The surface in question is a mostly helical patch with a short loop running through it, offering a mix of polar, charged and aromatic side chains. It belongs to ABC-three component system middle component 6 from Acinetobacter, possibly just one domain of that protein. All structures and binding effects described here come from computation, and none is measured in a laboratory.

Target: MLILTERNPDNSLYYLGSRVITFFYENNQEFYITELYSLISQEINLPFHRFILTLDWLFMLGIISDSHSGKVSLCI

The binder is an antibody Fv with a heavy chain (HC) and a light chain (LC).

Starting design: VH: EVQLVESGGGLVQPKGSLKLSCAASGFTFSNLAMNWVRQAPGKGLEWVARIMLEIDNYVTYYADSVKDRFTISRDDSQSMLYLQMNNLKTEDTAMYYCVRSSVTYWGQGTSVTVSS VL: DIQMTQSPASLSASVGETVTITCRASGNIFIELAWFQQKQGKSPQLLVYNAGFLGDGVPSRFSGSGSGTQYSLKINSLQPEDFGSYYCQHDGDDSLTFGGGTKLEIK

Predicted complex (target, then binder):
Amino acid sequence: MLILTERNPDNSLYYLGSRVITFFYENNQEFYITELYSLISQEINLPFHRFILTLDWLFMLGIISDSHSGKVSLCI
Amino acid sequence: EVQLVESGGGLVQPKGSLKLSCAASGFTFSNLAMNWVRQAPGKGLEWVARIMLEIDNYVTYYADSVKDRFTISRDDSQSMLYLQMNNLKTEDTAMYYCVRSSVTYWGQGTSVTVSS
Amino acid sequence: DIQMTQSPASLSASVGETVTITCRASGNIFIELAWFQQKQGKSPQLLVYNAGFLGDGVPSRFSGSGSGTQYSLKINSLQPEDFGSYYCQHDGDDSLTFGGGTKLEIK
Repeated sequence: MLILTERNPDNSLYYLGSRVITFFYENNQEFYITELYSLISQEINLPFHRFILTLDWLFMLGIISDSHSGKVSLCI
Repeated sequence: EVQLVESGGGLVQPKGSLKLSCAASGFTFSNLAMNWVRQAPGKGLEWVARIMLEIDNYVTYYADSVKDRFTISRDDSQSMLYLQMNNLKTEDTAMYYCVRSSVTYWGQGTSVTVSS
Repeated sequence: DIQMTQSPASLSASVGETVTITCRASGNIFIELAWFQQKQGKSPQLLVYNAGFLGDGVPSRFSGSGSGTQYSLKINSLQPEDFGSYYCQHDGDDSLTFGGGTKLEIK
């Protein structure tokens, strides 16, 4: 069991990022962060800390944005 | 609806072997980590093993109590989860549940009794 | 490893009362906590996932709350069918971790 205690973060974030983007395309709306997490985690294996890292990465790339209400959406 | 159906339980002698199966439906099986959890009679819930996704190279994890005796595996094309149990001990006597990760769902369980 | 401490271990209550069951995690679990009901002789059934979201078909008298290391399941206006065992569960990176359970009995 002592081989890899952590998954490769870069591959996991790349994969998870694509799944989050796909989810936004399919739903075409804003979500609160916890609402988004709960909806996506029903469909894919997504630990909360990886979800937050994924969102941070998508924010850094300019793919998603937030509002003053605390919701997130795709950047048009 | 999510369904998990276990099979393969039964009565087995100590040091014997048994292979459990779980048929999954109602979700994309390959997207979710899968687990086995057991419950000895009158006891609480004990996690046994987990298998991750293809993207994770199907990494497996085991409770110390079953390590090197049990092997978890999955067949994504058939939506099946397996538990190969070798060198069984009386303390392995329990109801075994197939359990989906993330939003957790449970099967009905399959009974394993290890007795002389 | 995250350890879950569930309390109380047993609880007696009357129909119509409101009860609360708690779980404390040994470290921050970031709302990755579920609650299950297990009736005698049956498999556990999902009540609450991600700390506060009701499973499909779960009556609204059940509610979950909490964050960080402290989580609660509240059952308002107990019904006869609510008596049984309750477990909290954390779904970690490597494994599932369970609370010790709470047996809810009729007073």

Numbering runs sequentially along each chain and follows no antibody scheme. Binder residues carry an HC or LC label; unlabelled ones belong to the target. Each round edits the parent sequence, the best design so far, and is compared with it. The starting design has no reliably predicted placement on the target.

Round 1 tries HC S101P in CDR-H3, and the variant ranks lower. Proline stiffens a loop, but neither version docks convincingly, so contacts cannot explain the difference.

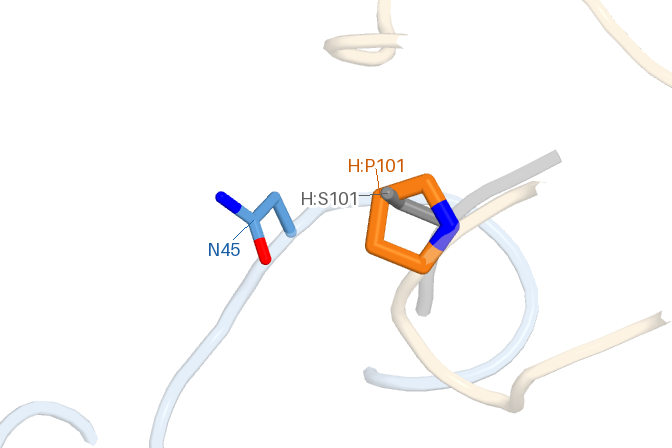
HC S101P near target N45, with the old side chain in gray, the new one in orange and target residues in blue. Only one of the repeated predictions is pictured each time, with dashes for its possible hydrogen bonds; only those that persist from model to model count as bonds in the text.

In round 2, HC N31K/S102N/V103Q is expected to reduce affinity. It puts longer polar side chains into CDR-H1 and CDR-H3, yet the placement remains unresolved.

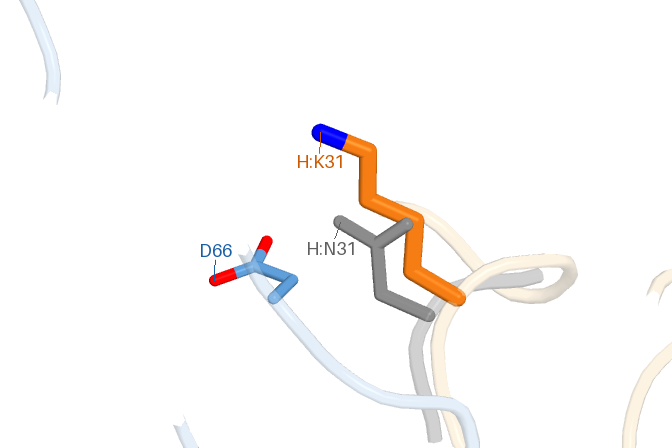
HC N31K near target D66, with the old binder laid onto the new pose.

Round 3 pairs HC S102A with LC F53M and ranks lower. A hydroxyl leaves CDR-H3 and a ring leaves CDR-L2, again with no dependable contacts to interpret.

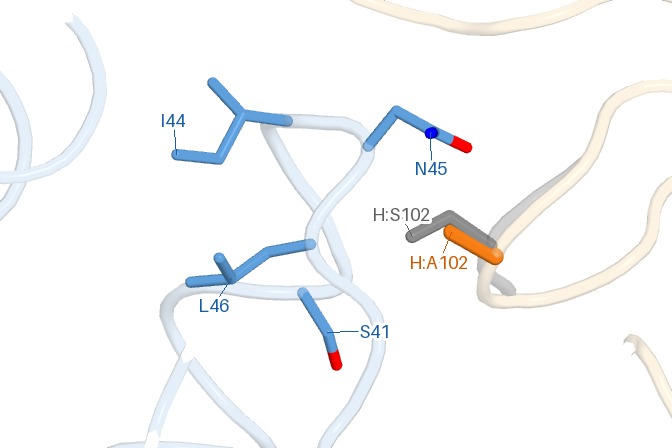
HC S102A beside target S41, I44, N45 and L46.

HC L32F/I55W, in round 4, is expected to enhance affinity and becomes the parent sequence. A defined pose appears. HC F32, in CDR-H1, lies against Q42, E43, I44 and N45, where a target helix runs into the loop, while HC W55, in CDR-H2, only grazes S12 and Y15. The broad phenyl ring plausibly covers that stretch better than leucine, although the two edits are not tested separately.

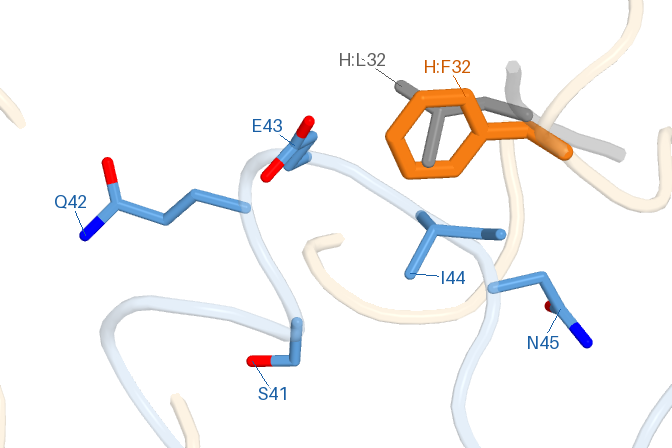
HC L32F against the target stretch from S41 to N45.

Round 5 combines HC S101D with LC Y49S, and it ranks lower. In the parent sequence, HC S101 just brushes N45, while the framework residue LC Y49 rests against Q42 and hydrogen-bonds to it. The variant has no trustworthy pose. Serine is probably too short to replace the tyrosine, but the added charge could also be responsible.

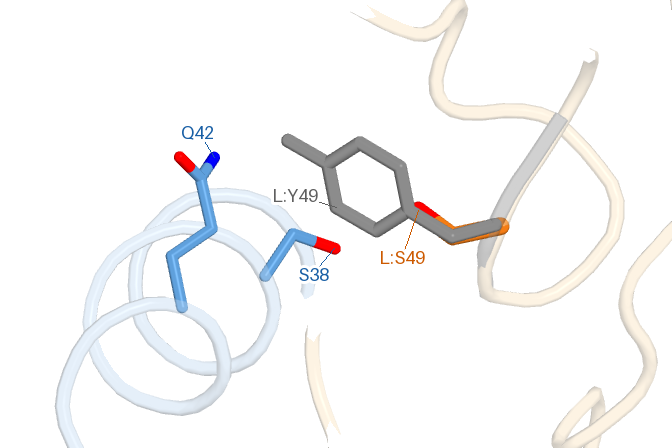
LC Y49S near target S38 and Q42, with the variant laid onto the earlier pose.

Round 6 brings HC N31K/F32H, which is expected to reduce affinity sharply. HC N31 has been hydrogen-bonding to Y15 and the E43 backbone, touching I44 and pairing backbone to backbone with N45. With a long cation there and a smaller, more polar ring next door, the docking becomes uncertain. Either edit could disturb this closely fitted part of CDR-H1.

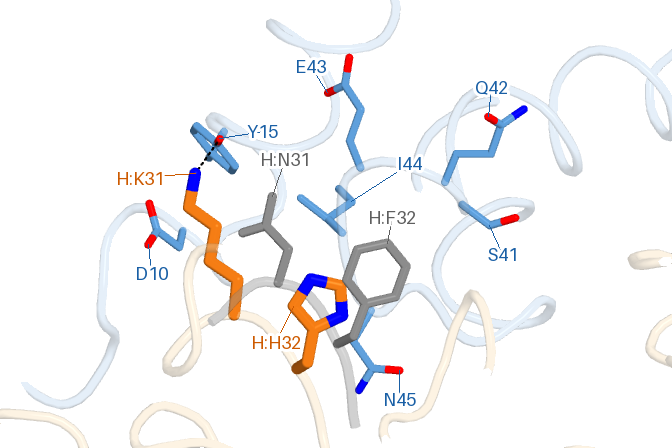
HC N31K/F32H with target D10, Y15 and S41 through N45.

The single edit of round 7, LC F53W, ranks lower. The phenylalanine sits against helical S38, whereas the tryptophan variant finds no clear placement. The larger indole may simply not fit beside the helix.

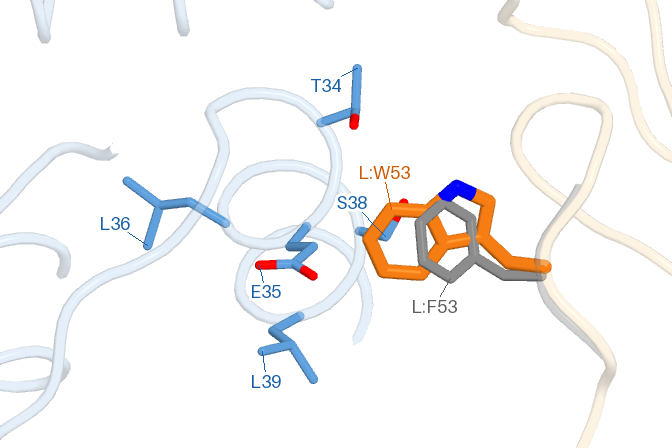
LC F53W near target T34, E35 and S38, with the variant laid onto the earlier pose.

With HC N31D/L53Y/S101P in round 8, predicted affinity is essentially unchanged, and the parent sequence stays. HC D31 trades the hydrogen bond to the E43 backbone for a salt bridge with R19. HC Y53 adds a hydrogen bond to the N45 backbone, and HC P101 presses more fully against N45. Elsewhere, HC F32 and LC Y49 both lose their packing against Q42, and LC I31 leaves Y37. The gains and losses may cancel.

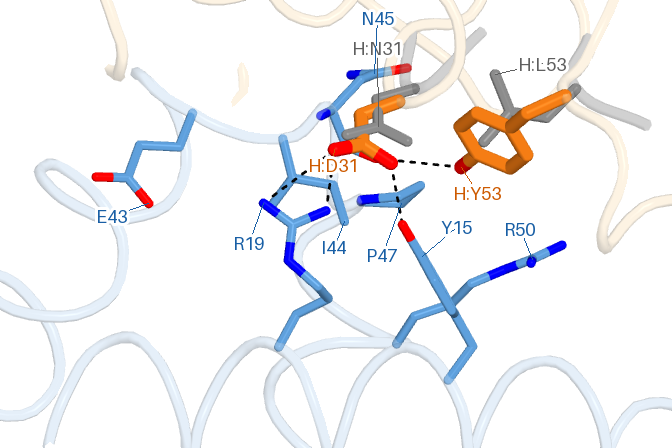
HC N31D/L53Y with target residues including Y15, R19 and N45.

Round 9, HC F32Y with LC F53P, ranks far lower, and the pose is no longer credible. One edit adds a hydroxyl to the ring covering Q42 through N45, and the other replaces the ring at S38 with a backbone-constraining proline. Their effects cannot be separated.

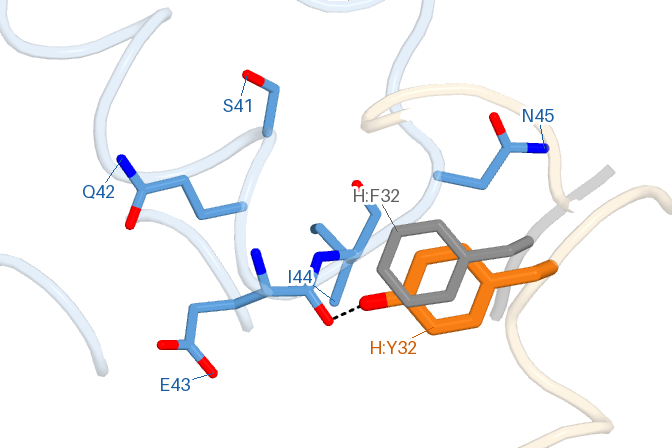
HC F32Y beside target S41 through N45.

For HC S101D/S102W in round 10, a large reduction in affinity is expected. The small HC S102 hydrogen-bonds to the S41 backbone and nestles against N45, and HC S101 lightly touches N45. The variant cannot be placed with confidence, suggesting little room here for an indole, a carboxylate or the two together.

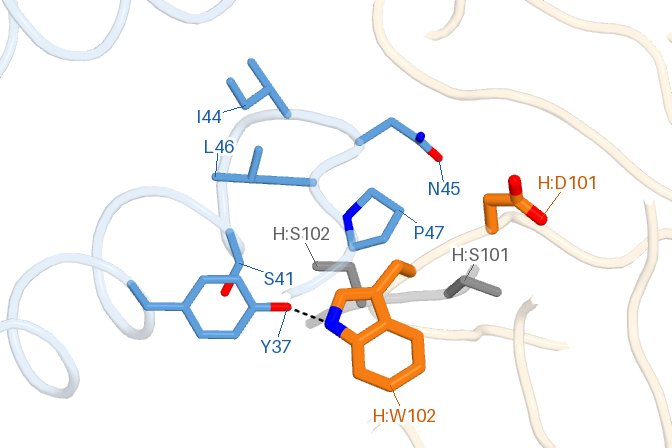
HC S101D/S102W among target Y37, S41 and I44 through P47.

Round 11 tests HC L53Y alone; it ranks higher and is carried forward. Leucine offers N45 only nonpolar contact, while tyrosine keeps that contact and adds a hydrogen bond to its backbone. That bond seems to outweigh the loss of three contacts: HC F32 with Q42, LC I31 with Y37, and LC N50 with S41. The same edit was part of the neutral round 8, so a combination can hide a useful change.

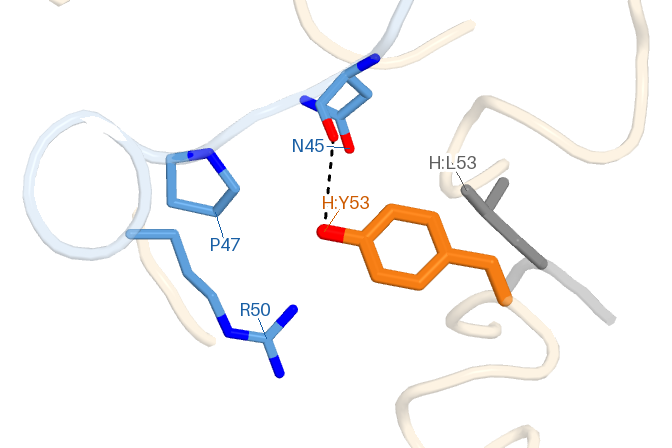
HC L53Y with target N45, P47 and R50.

In round 12, HC D56H with LC E32Q is expected to reduce affinity greatly. HC D56 forms a salt bridge with R50, and LC E32, in CDR-L1, lies against Y37 and F48, hydrogen-bonding to Y37 and the F48 backbone. Both negative charges go, and so does the defined pose. Glutamine keeps the shape of glutamate but turns one acceptor into a donor, so even this conservative edit could matter.

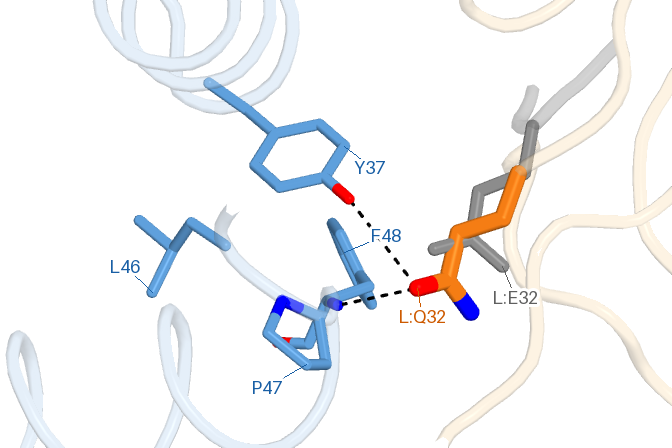
LC E32Q beside target Y37, L46, P47 and F48.

HC Y53D/W55F, in round 13, ranks far lower. HC D53 scarcely reaches N45 and loses the tyrosine's hydrogen bond. HC W55 has by now settled against N11 and I44, whereas HC F55 meets Y15 and bonds to S12 through its backbone. HC F32 regains Q42 and LC N50 regains S41, but HC F32 and HC A33 both let go of N45, and HC V103 loses its packing against S41. The loosened hold on N45 is a likely cause.

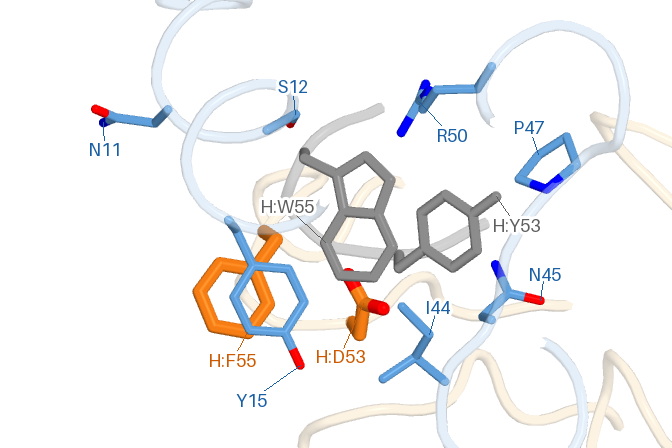
HC Y53D/W55F with target residues including N11, S12, Y15, I44 and N45.

Round 14 makes HC E54L/D56Q, and the design ranks much lower, with no reliable docking. HC E54 has no consistent target contact, which makes the salt bridge from HC D56 to R50 the likelier loss. This echoes round 12, though both rounds include a second edit.

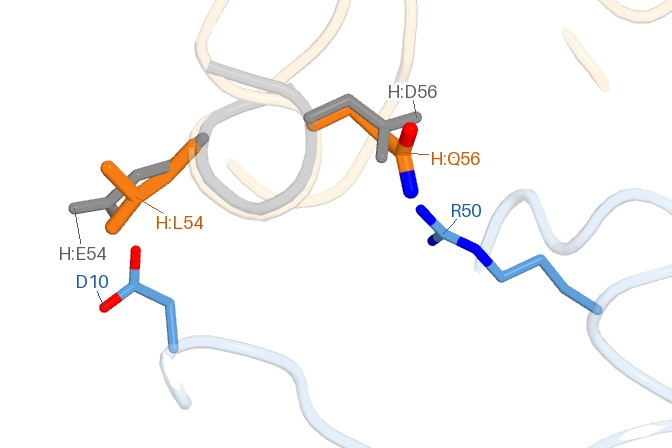
HC E54L/D56Q near target D10 and R50, with the variant laid onto the earlier pose.

Round 15 joins HC A33R to LC F30I, is expected to enhance affinity and supplies the new parent sequence. HC A33 bonds to N45 through its backbone, whereas the long arginine hydrogen-bonds to N45 and also lies along P47. LC I30 keeps the phenylalanine's contact with F48. LC I31 gains Y37 and F48, and LC F53 reaches E35, although HC Y53 no longer packs against N45. Wider coverage of the loop and the target's aromatic rings may explain the gain.

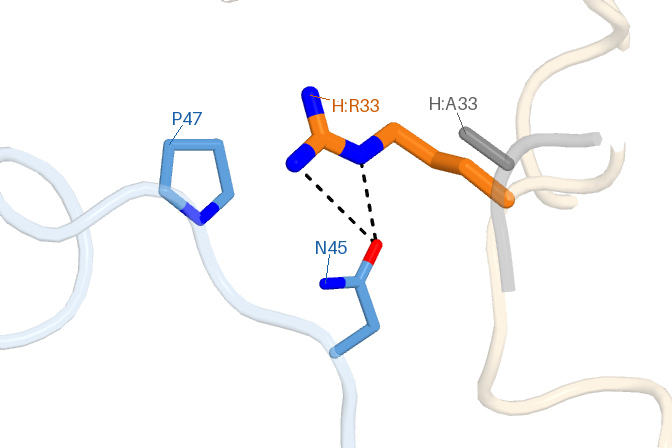
HC A33R with target N45 and P47.

In round 16, HC N31D/M52Q/S101P ranks higher and is kept. HC D31 holds on to Y15, I44 and the N45 backbone while again exchanging the E43 bond for a salt bridge with R19. HC P101 fits against N45 more closely than serine, and HC position 52 makes no lasting contact either way. LC D91 gains a hydrogen bond to N45, while HC W55 loses I44, LC E32 its bond to Y37, and LC F53 its contact with E35. The proline ranked lower alone in round 1, and it accompanied the aspartate in neutral round 8, so the benefit appears to depend on the surrounding sequence.

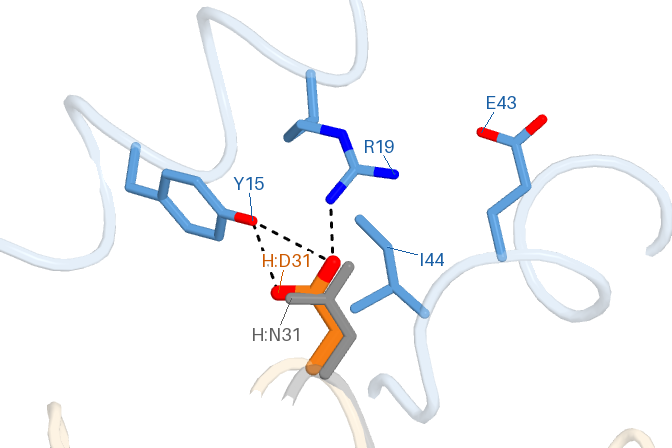
HC N31D with target Y15, R19, E43 and I44.

This design is the best overall. It ranks far higher than the start, and its predicted interface is moderately confident.

Final design: VH: EVQLVESGGGLVQPKGSLKLSCAASGFTFSDFRMNWVRQAPGKGLEWVARIQYEWDNYVTYYADSVKDRFTISRDDSQSMLYLQMNNLKTEDTAMYYCVRPSVTYWGQGTSVTVSS VL: DIQMTQSPASLSASVGETVTITCRASGNIIIELAWFQQKQGKSPQLLVYNAGFLGDGVPSRFSGSGSGTQYSLKINSLQPEDFGSYYCQHDGDDSLTFGGGTKLEIK

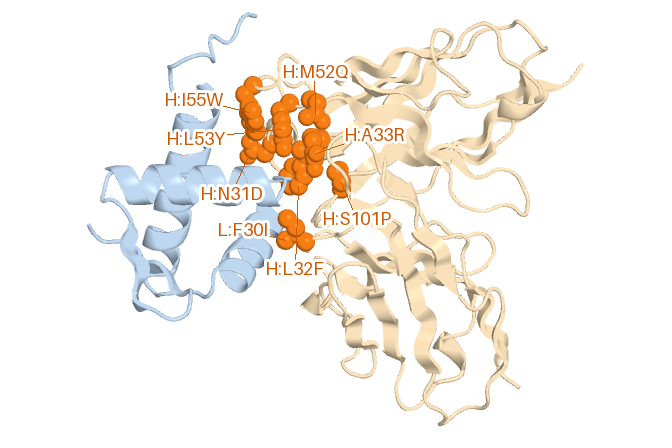
The whole final complex, with the target in pale blue, the binder in pale orange and side chains that differ from the start as orange spheres.

The predictions favor a binder that surrounds target N45 with both hydrogen bonds and close packing. That means phenylalanine at HC 32, arginine at HC 33, tyrosine at HC 53, compact residues at HC 101 and HC 102, and an acceptor at LC 91. On the flanks, they favor aspartates at HC 31 and HC 56 facing R19 and R50, and tryptophan at HC 55 near S12 and Y15. The light chain covers T34, Y37 and F48 with isoleucines at LC 30 and LC 31, meets the F48 backbone with LC E32, and bonds to S38, S41 and Q42 through LC N50 and LC Y49.

Tryptophan at LC 53 is disfavored on its own. The other cautions come from combined edits and are less certain: avoid lysine at HC 31, polar rings at HC 32, aspartate at HC 53 or HC 101, a bulky ring at HC 102, shortening LC Y49, and removing the charge that faces R50.